Side-chain changes in a nanobody against formate dehydrogenase subunit delta

The target is the delta subunit of formate dehydrogenase from Sporichthya, or possibly one domain of it. The site is mostly helical, running from Gln13 to Met45, with Lys24, Trp41 and Asp42 in loops.

Target sequence: MNTKPPPRPAVKQAMAIAAQYKDKPGDKAAMMVAAQIRMFWDPHMQKLLRDGIAAGEVDDPVILKAVDLI

Starting nanobody: QVQLVESGGGLVQAGGSLRLSCAASGALSSHTVITWFRQAPGKEREFVAAVRLESGLTTYLPSVKGRFTISRDNAKNTVYLQMSSLKPEDTAVYYCGGQEIGVNRNFENFDYWGQGTQVTVSS

Folding the sequences together gives this model.
Amino acid sequence: MNTKPPPRPAVKQAMAIAAQYKDKPGDKAAMMVAAQIRMFWDPHMQKLLRDGIAAGEVDDPVILKAVDLI
Amino acid sequence: QVQLVESGGGLVQAGGSLRLSCAASGALSSHTVITWFRQAPGKEREFVAAVRLESGLTTYLPSVKGRFTISRDNAKNTVYLQMSSLKPEDTAVYYCGGQEIGVNRNFENFDYWGQGTQVTVSS
């Protein structure tokens, strides 16, 4: 019945990372999300996250900023 | 399971330098990220720096970037944190942790923390 598919796994994982920093100022949260992706994700998973953003799967400004900081 | 042991802490005057060691009990996979954290009394644990062993890729807390440098000696399974231009706010217990790369991994999910090594920076 839903008209939008669930977020792809790379987007879901980025959302889980961002949730760890929900109590931090947005710029610090974005920096930590970017650092985790930079250090733990391979380039293919990073591309899948960017594809999900381009497909409109992400509203969270912390994730949108983090992608620019990787 | 590999164990990590921190050492090299001590008392140093502001502006001074220390080198911390993170020694592994056995061989580390090249797919390991080694992370330094610190915690001062009454404060939350704070990410300091990390290195991805395969590539040497590093990232640093902005307040320590340019003052702290990660290096490693693969023959000794040891990662170092060279700290210079130390400030009183760097006073903390420093811990290292290791985890293999993966999309569901993160700096906060290590299975253990050692006893740490105390760094005290006096004015």

Numbering is sequential along each chain and follows no antibody scheme. All structures, and every verdict on whether a change helps, hurts or preserves binding, come from computation and not from experiment. Each step alters the template, meaning the best design so far, and is compared with it. Changed residues always belong to the nanobody.

Step 1. I101M and V103P, both in CDR3, are predicted to improve binding and enter the template. Met101 lies against target Phe40, as isoleucine did. Pro103 keeps valine's packing on target Trp41 and Met45 and its backbone hydrogen bond to Trp41, while packing on Gln13 gives way to a backbone hydrogen bond. Proline may steady the loop, although either change could supply the gain.

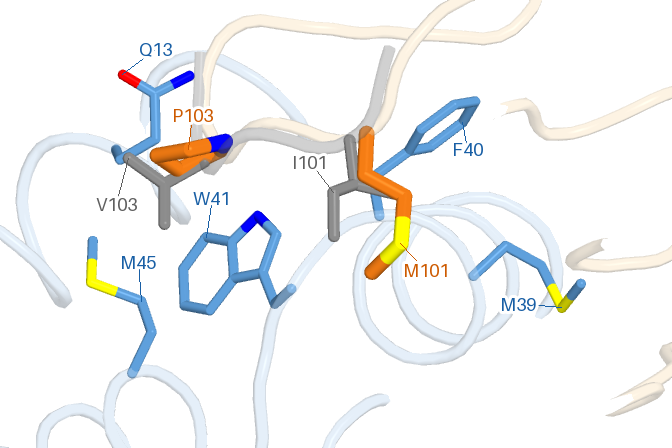
V103P and I101M near target Gln13, Phe40, Trp41 and Met45, with old side chains in gray, new ones in orange and target residues in blue. In every panel, a dashed line is a polar contact in that particular model; a bond that most other predictions lack is treated as absent in the text.

Step 2. With G102R and R105I in CDR3, predicted affinity falls, and the template stays. Gly102 makes a backbone-to-backbone hydrogen bond with target Phe40, and Arg105 packs on the same residue. The variant cannot be placed reliably, so its contacts are unknown. A large side chain at 102 may obstruct the close approach of the backbones.

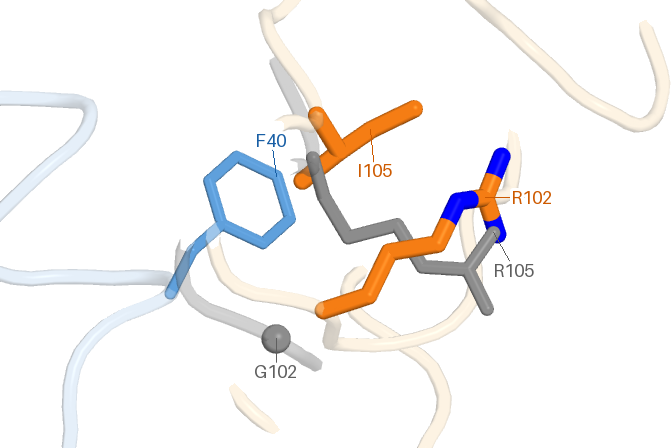
R105I and G102R beside target Phe40.

Step 3. The CDR3 pair Q99A and R105A is predicted to be helpful and is carried forward. Gln99 only grazes target Phe40 in the template, whereas Ala99 packs against it, and Ala105 preserves arginine's contact. Methyl groups in place of long polar chains plausibly let the loop fit more closely around the ring.

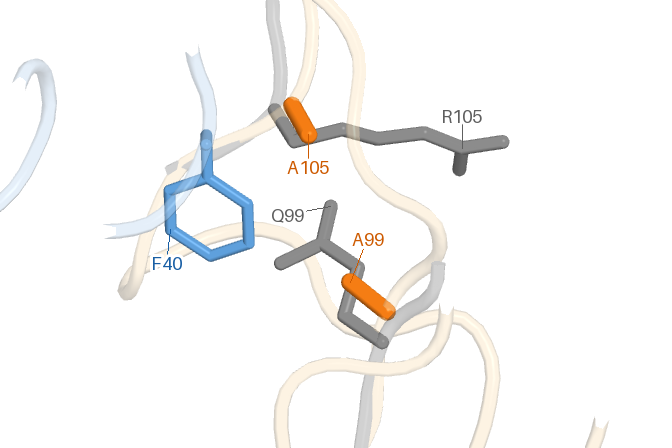
R105A and Q99A with target Phe40.

Step 4. L57D and T59V in CDR2, with F107R in CDR3, are predicted to impair binding severely and are discarded. In the template, Leu57 rests on target Arg38 and Met39, and Thr59 on Met39. Phe107 spans target Met32, Ala35, Gln36, Met39 and Phe40, and its backbone hydrogen-bonds to Gln36. No dependable pose emerges for the variant, perhaps because two charges now face a largely nonpolar surface.

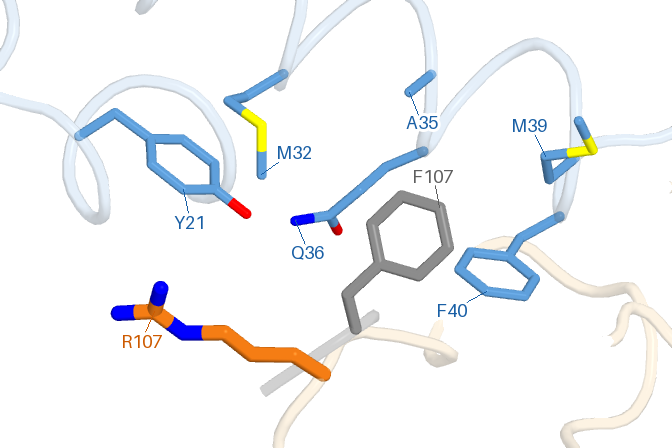
F107R among target Met32, Ala35, Gln36, Met39 and Phe40.

Step 5. A50G and V51G in CDR2 make the nanobody less likely to bind, by the model, and are not kept. Ala50 packs on target Met39, which Gly50 scarcely reaches, while position 51 is marginal before and after. The nanobody's Phe107 also loses Met39 and its hydrogen bond to target Gln36. Adjacent glycines may loosen the support for this part of the interface.

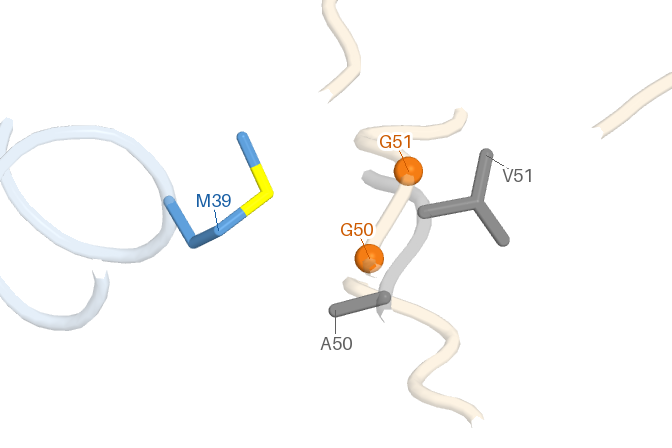
A50G and V51G next to target Met39.

Step 6. After T59N in CDR2 and F107H in CDR3, predicted binding is greatly reduced, so the template stands. Both original residues touch target Met39, and the variant has no trustworthy pose. Histidine retains a ring but is smaller and more polar than phenylalanine, and asparagine lacks threonine's methyl group. Either could suit the methionine poorly.

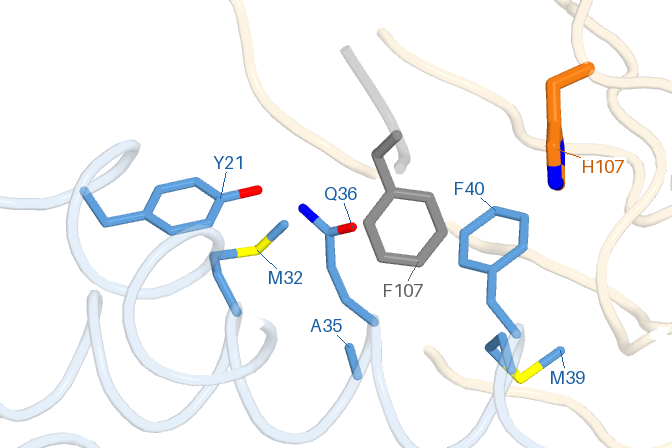
F107H overlaid on the template's pose, near target Met32, Ala35, Gln36, Met39 and Phe40.

Step 7. P103M, N106L and F107M, all in CDR3, leave predicted binding essentially unchanged and are not adopted. Met107 keeps target Gln36 and Phe40 but gives up Met32, Ala35 and Met39. Met103 loses target Met45 but packs on Pro9, Ala10, Gln13 and Trp41. Position 106 moves from target Gln36 to Ile17 and Gln20, and the nanobody's Ala105 gains a backbone hydrogen bond to Gln36. The new contacts may offset those lost with the ring.

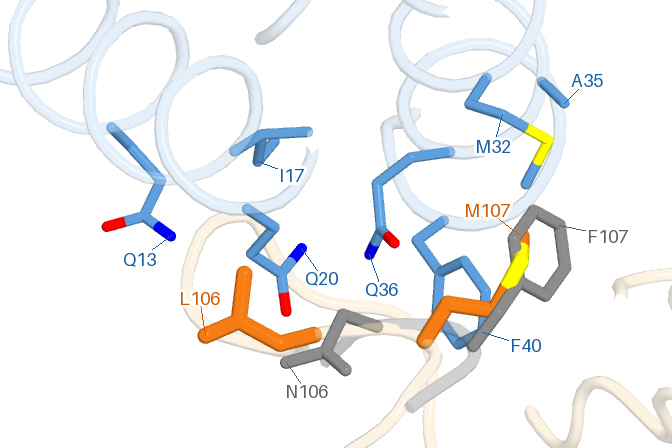
F107M and N106L with target Ile17, Gln20, Gln36 and Phe40.

Step 8. Predicted affinity falls sharply with G102Y and F107Q in CDR3, and both are dropped. The variant's position on the target is uncertain. Tyrosine adds bulk where Gly102 meets the backbone of target Phe40, and glutamine puts a polar amide where Phe107 covers target Met32, Met39 and Phe40. Either might account for the loss.

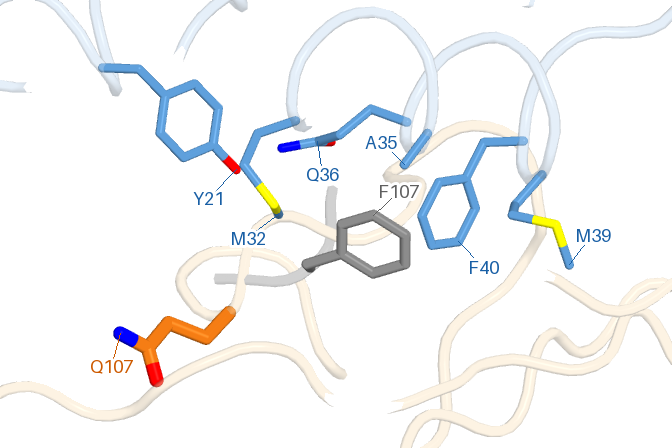
F107Q laid onto the template's pose, beside target Met32, Gln36, Met39 and Phe40.

Step 9. N104W and F107L in CDR3 are predicted to be very harmful and are set aside. Trp104 packs on target Gln13, which asparagine only brushed, and the nanobody's Glu108 gains target Tyr21. Leu107 holds target Ala35, Gln36 and Phe40 but misses Met32 and Met39. Met107 lost those methionines too without an overall penalty, so the difference may lie in the accompanying changes or in leucine's branched shape.

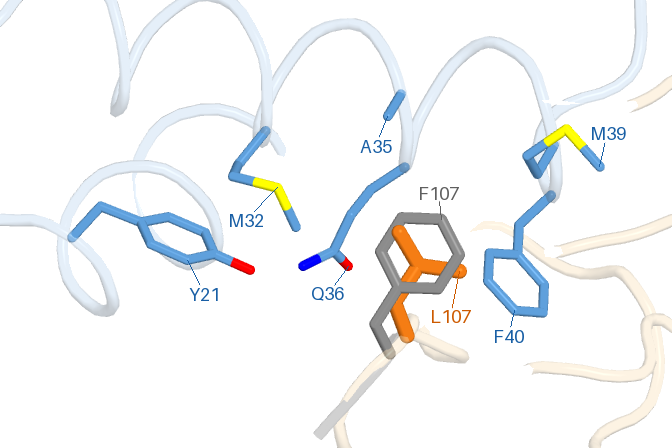
F107L facing target Met32, Ala35, Gln36, Met39 and Phe40.

Step 10. R52P and T58H in CDR2, with A99P in CDR3, leave the design far less likely to bind, by the model, and the template is retained. Arg52 hydrogen-bonds to the backbone of target Arg38, Met39 and Trp41. The backbone of Thr58 bonds to target Arg38, and Ala99 touches Phe40. The variant yields no reliable pose. Proline cannot donate arginine's hydrogen bonds, and two new prolines may also distort the loops.

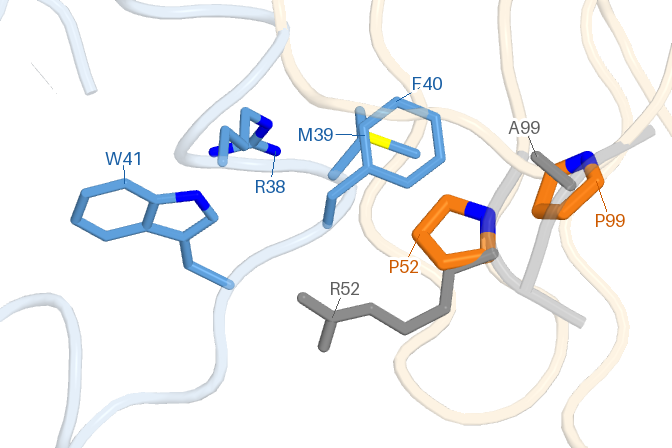
R52P and A99P superimposed on the template's pose, with target Arg38, Met39, Phe40 and Trp41.

Step 11. The CDR3 changes A105G and N106S are predicted to impair binding greatly and are not taken up. In the template Ala105 sits against target Phe40 and Asn106 against Gln36, but the variant has no well-defined pose. Glycine removes a methyl group and adds flexibility, while serine shortens the neighbouring side chain. This step alone cannot separate the effects.

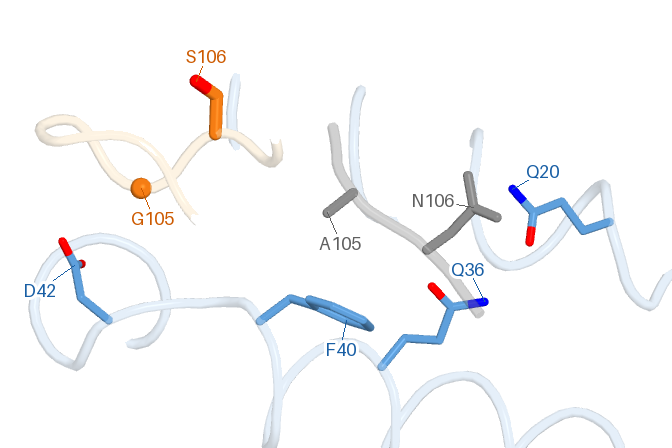
N106S and A105G shown on the template's pose, near target Gln20, Gln36 and Phe40.

Step 12. With N104S, N106S and E108L in CDR3, predicted affinity rises, and the variant becomes the template. Leu108 packs on target Gln20, whereas glutamate only skimmed Gln20 and Tyr21, so a nonpolar side chain may fit better here. Position 104 stays marginal at target Gln13, and Ser106 trades packing on Gln36 for light contact with Gln20, Gln36 and Phe40. Serine's acceptance here points to A105G as the likelier liability in step 11.

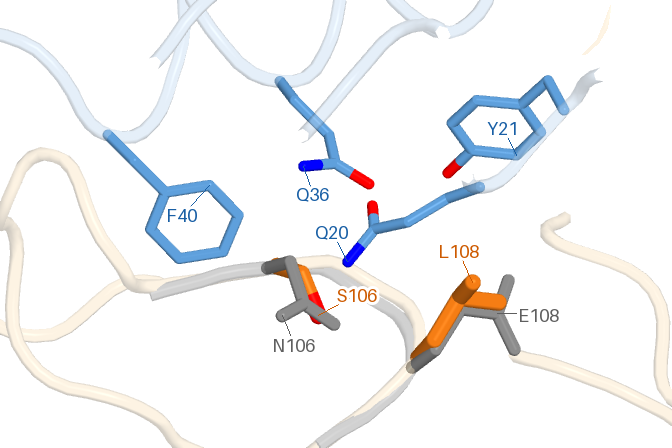
N106S and E108L alongside target Gln20, Tyr21, Gln36 and Phe40.

Step 13. Predicted binding is improved by H31R in CDR1 and F110L in CDR3, and both join the template. Position 31 has no stable target contact before or after. Leu110 just reaches target Phe40, where phenylalanine made no consistent contact, and the nanobody's Ser106 gains a hydrogen bond to target Gln20. The direct contacts explain little, and the benefit may come through loop shape.

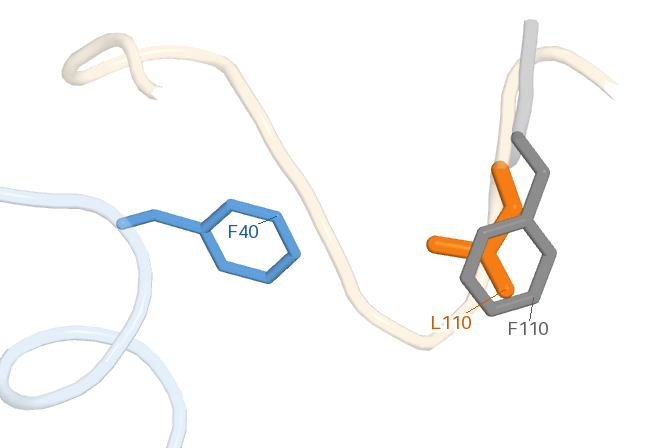
F110L near target Phe40.

Step 14. P103N and F107S in CDR3 cause a steep fall in predicted affinity and are rejected. Asn103 loses proline's hold on target Gln13, Trp41 and Met45. Ser107 hydrogen-bonds to target Gln36 and touches Phe40, but leaves Met32, Ala35 and Met39. Although the nanobody's Ala105 and Leu110 gain contacts, its framework Glu44 loses a salt bridge to target Lys24, its Ala50 loses Met39, and its Arg52 loses Trp41. Small polar residues appear unable to replace the nonpolar packing.

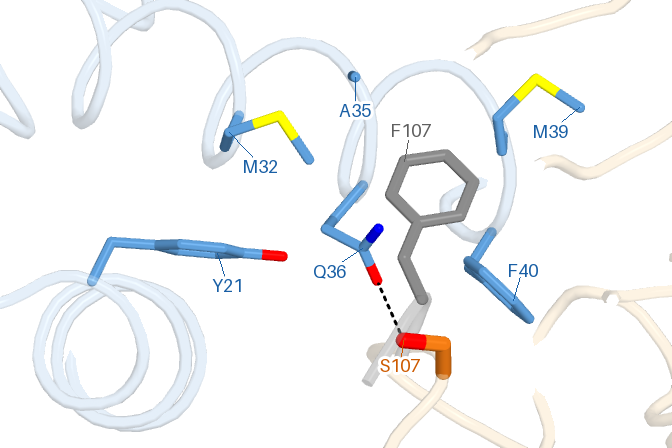
F107S with target Met32, Ala35, Gln36, Met39 and Phe40.

Step 15. M101I and L108S in CDR3 are predicted to be harmful, leaving the template as it is. Ile101 still contacts target Phe40, while Ser108 exchanges leucine's packing on target Gln20 and Tyr21 for a hydrogen bond to Gln20. The nanobody's Arg52 gains packing on target Met39, but its Ala99 loses Phe40, and its Pro103 and Ala105 lose backbone bonds to Trp41 and Gln36, respectively. The result is consistent with steps 1 and 12, though it isolates neither position.

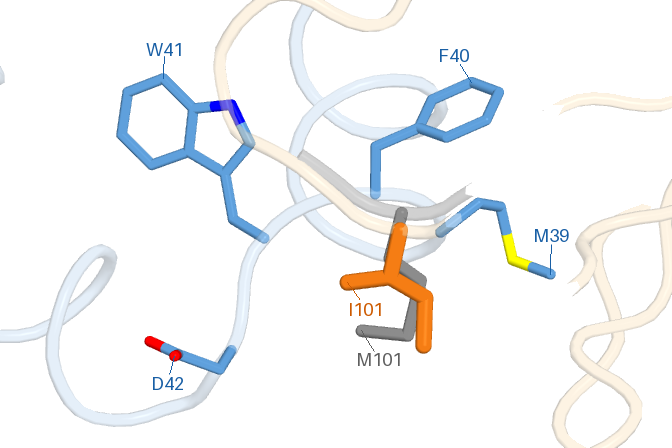
M101I beside target Met39, Phe40, Trp41 and Asp42.

Step 16. L57W in CDR2 and S106Y in CDR3 strongly reduce predicted binding and are not carried forward. Trp57 keeps target Arg38 but loses Met39. Tyr106 replaces serine's hydrogen bonds to target Gln20 and Gln36 with packing on those residues and Ile17. Despite new contacts from the nanobody's Arg52 and Thr59, its Ala99 leaves target Phe40, and its Pro103 loses the backbone bonds to Gln13 and Trp41. The larger rings may push the loops out of position.

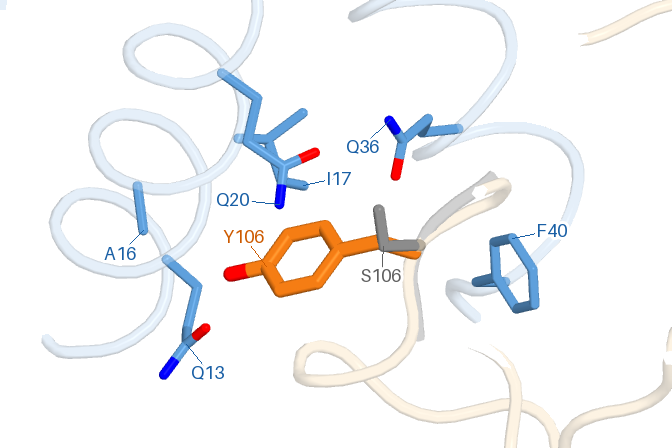
S106Y among target Gln13, Ile17, Gln20, Gln36 and Phe40.

The best design is the template from step 13, carrying H31R, Q99A, I101M, V103P, N104S, R105A, N106S, E108L and F110L. Its interface is modelled with confidence, and its predicted binding is much better than that of the starting nanobody.

Final sequence: QVQLVESGGGLVQAGGSLRLSCAASGALSSRTVITWFRQAPGKEREFVAAVRLESGLTTYLPSVKGRFTISRDNAKNTVYLQMSSLKPEDTAVYYCGGAEMGPSASFLNLDYWGQGTQVTVSS

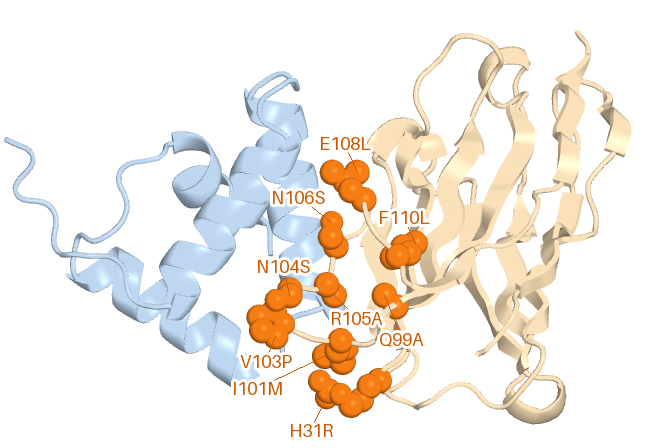
The final complex, with the target in pale blue, the nanobody in pale orange and side chains that differ from the start as orange spheres.

The predictions favor a close, mostly nonpolar fit around target Met39 and Phe40, though no change was tested alone. On the nanobody, Val33, Ala50, Leu57 and Thr59 cover Met39, while Ala99, Met101 and Ala105 surround Phe40 and Gly102 meets its backbone. Phe107 bridges both and reaches target Met32, Ala35 and Gln36. Of its replacements, only methionine, accompanied by other changes, preserves predicted binding.

Around this core, the model favors Arg52 as a donor to the target backbone, Pro103 against target Trp41 and Met45, a small polar Ser106 between target Gln20 and Gln36, and a nonpolar Leu108 on target Gln20 and Tyr21. The framework adds Phe47 on target Met32, Pro62 on target Met31 and Glu44 paired with target Lys24. The predictions argue against polar or charged residues at nanobody position 107, bulk at 102, large rings at 57 and 106 together, and trimming Ala50 or Ala105 to glycine.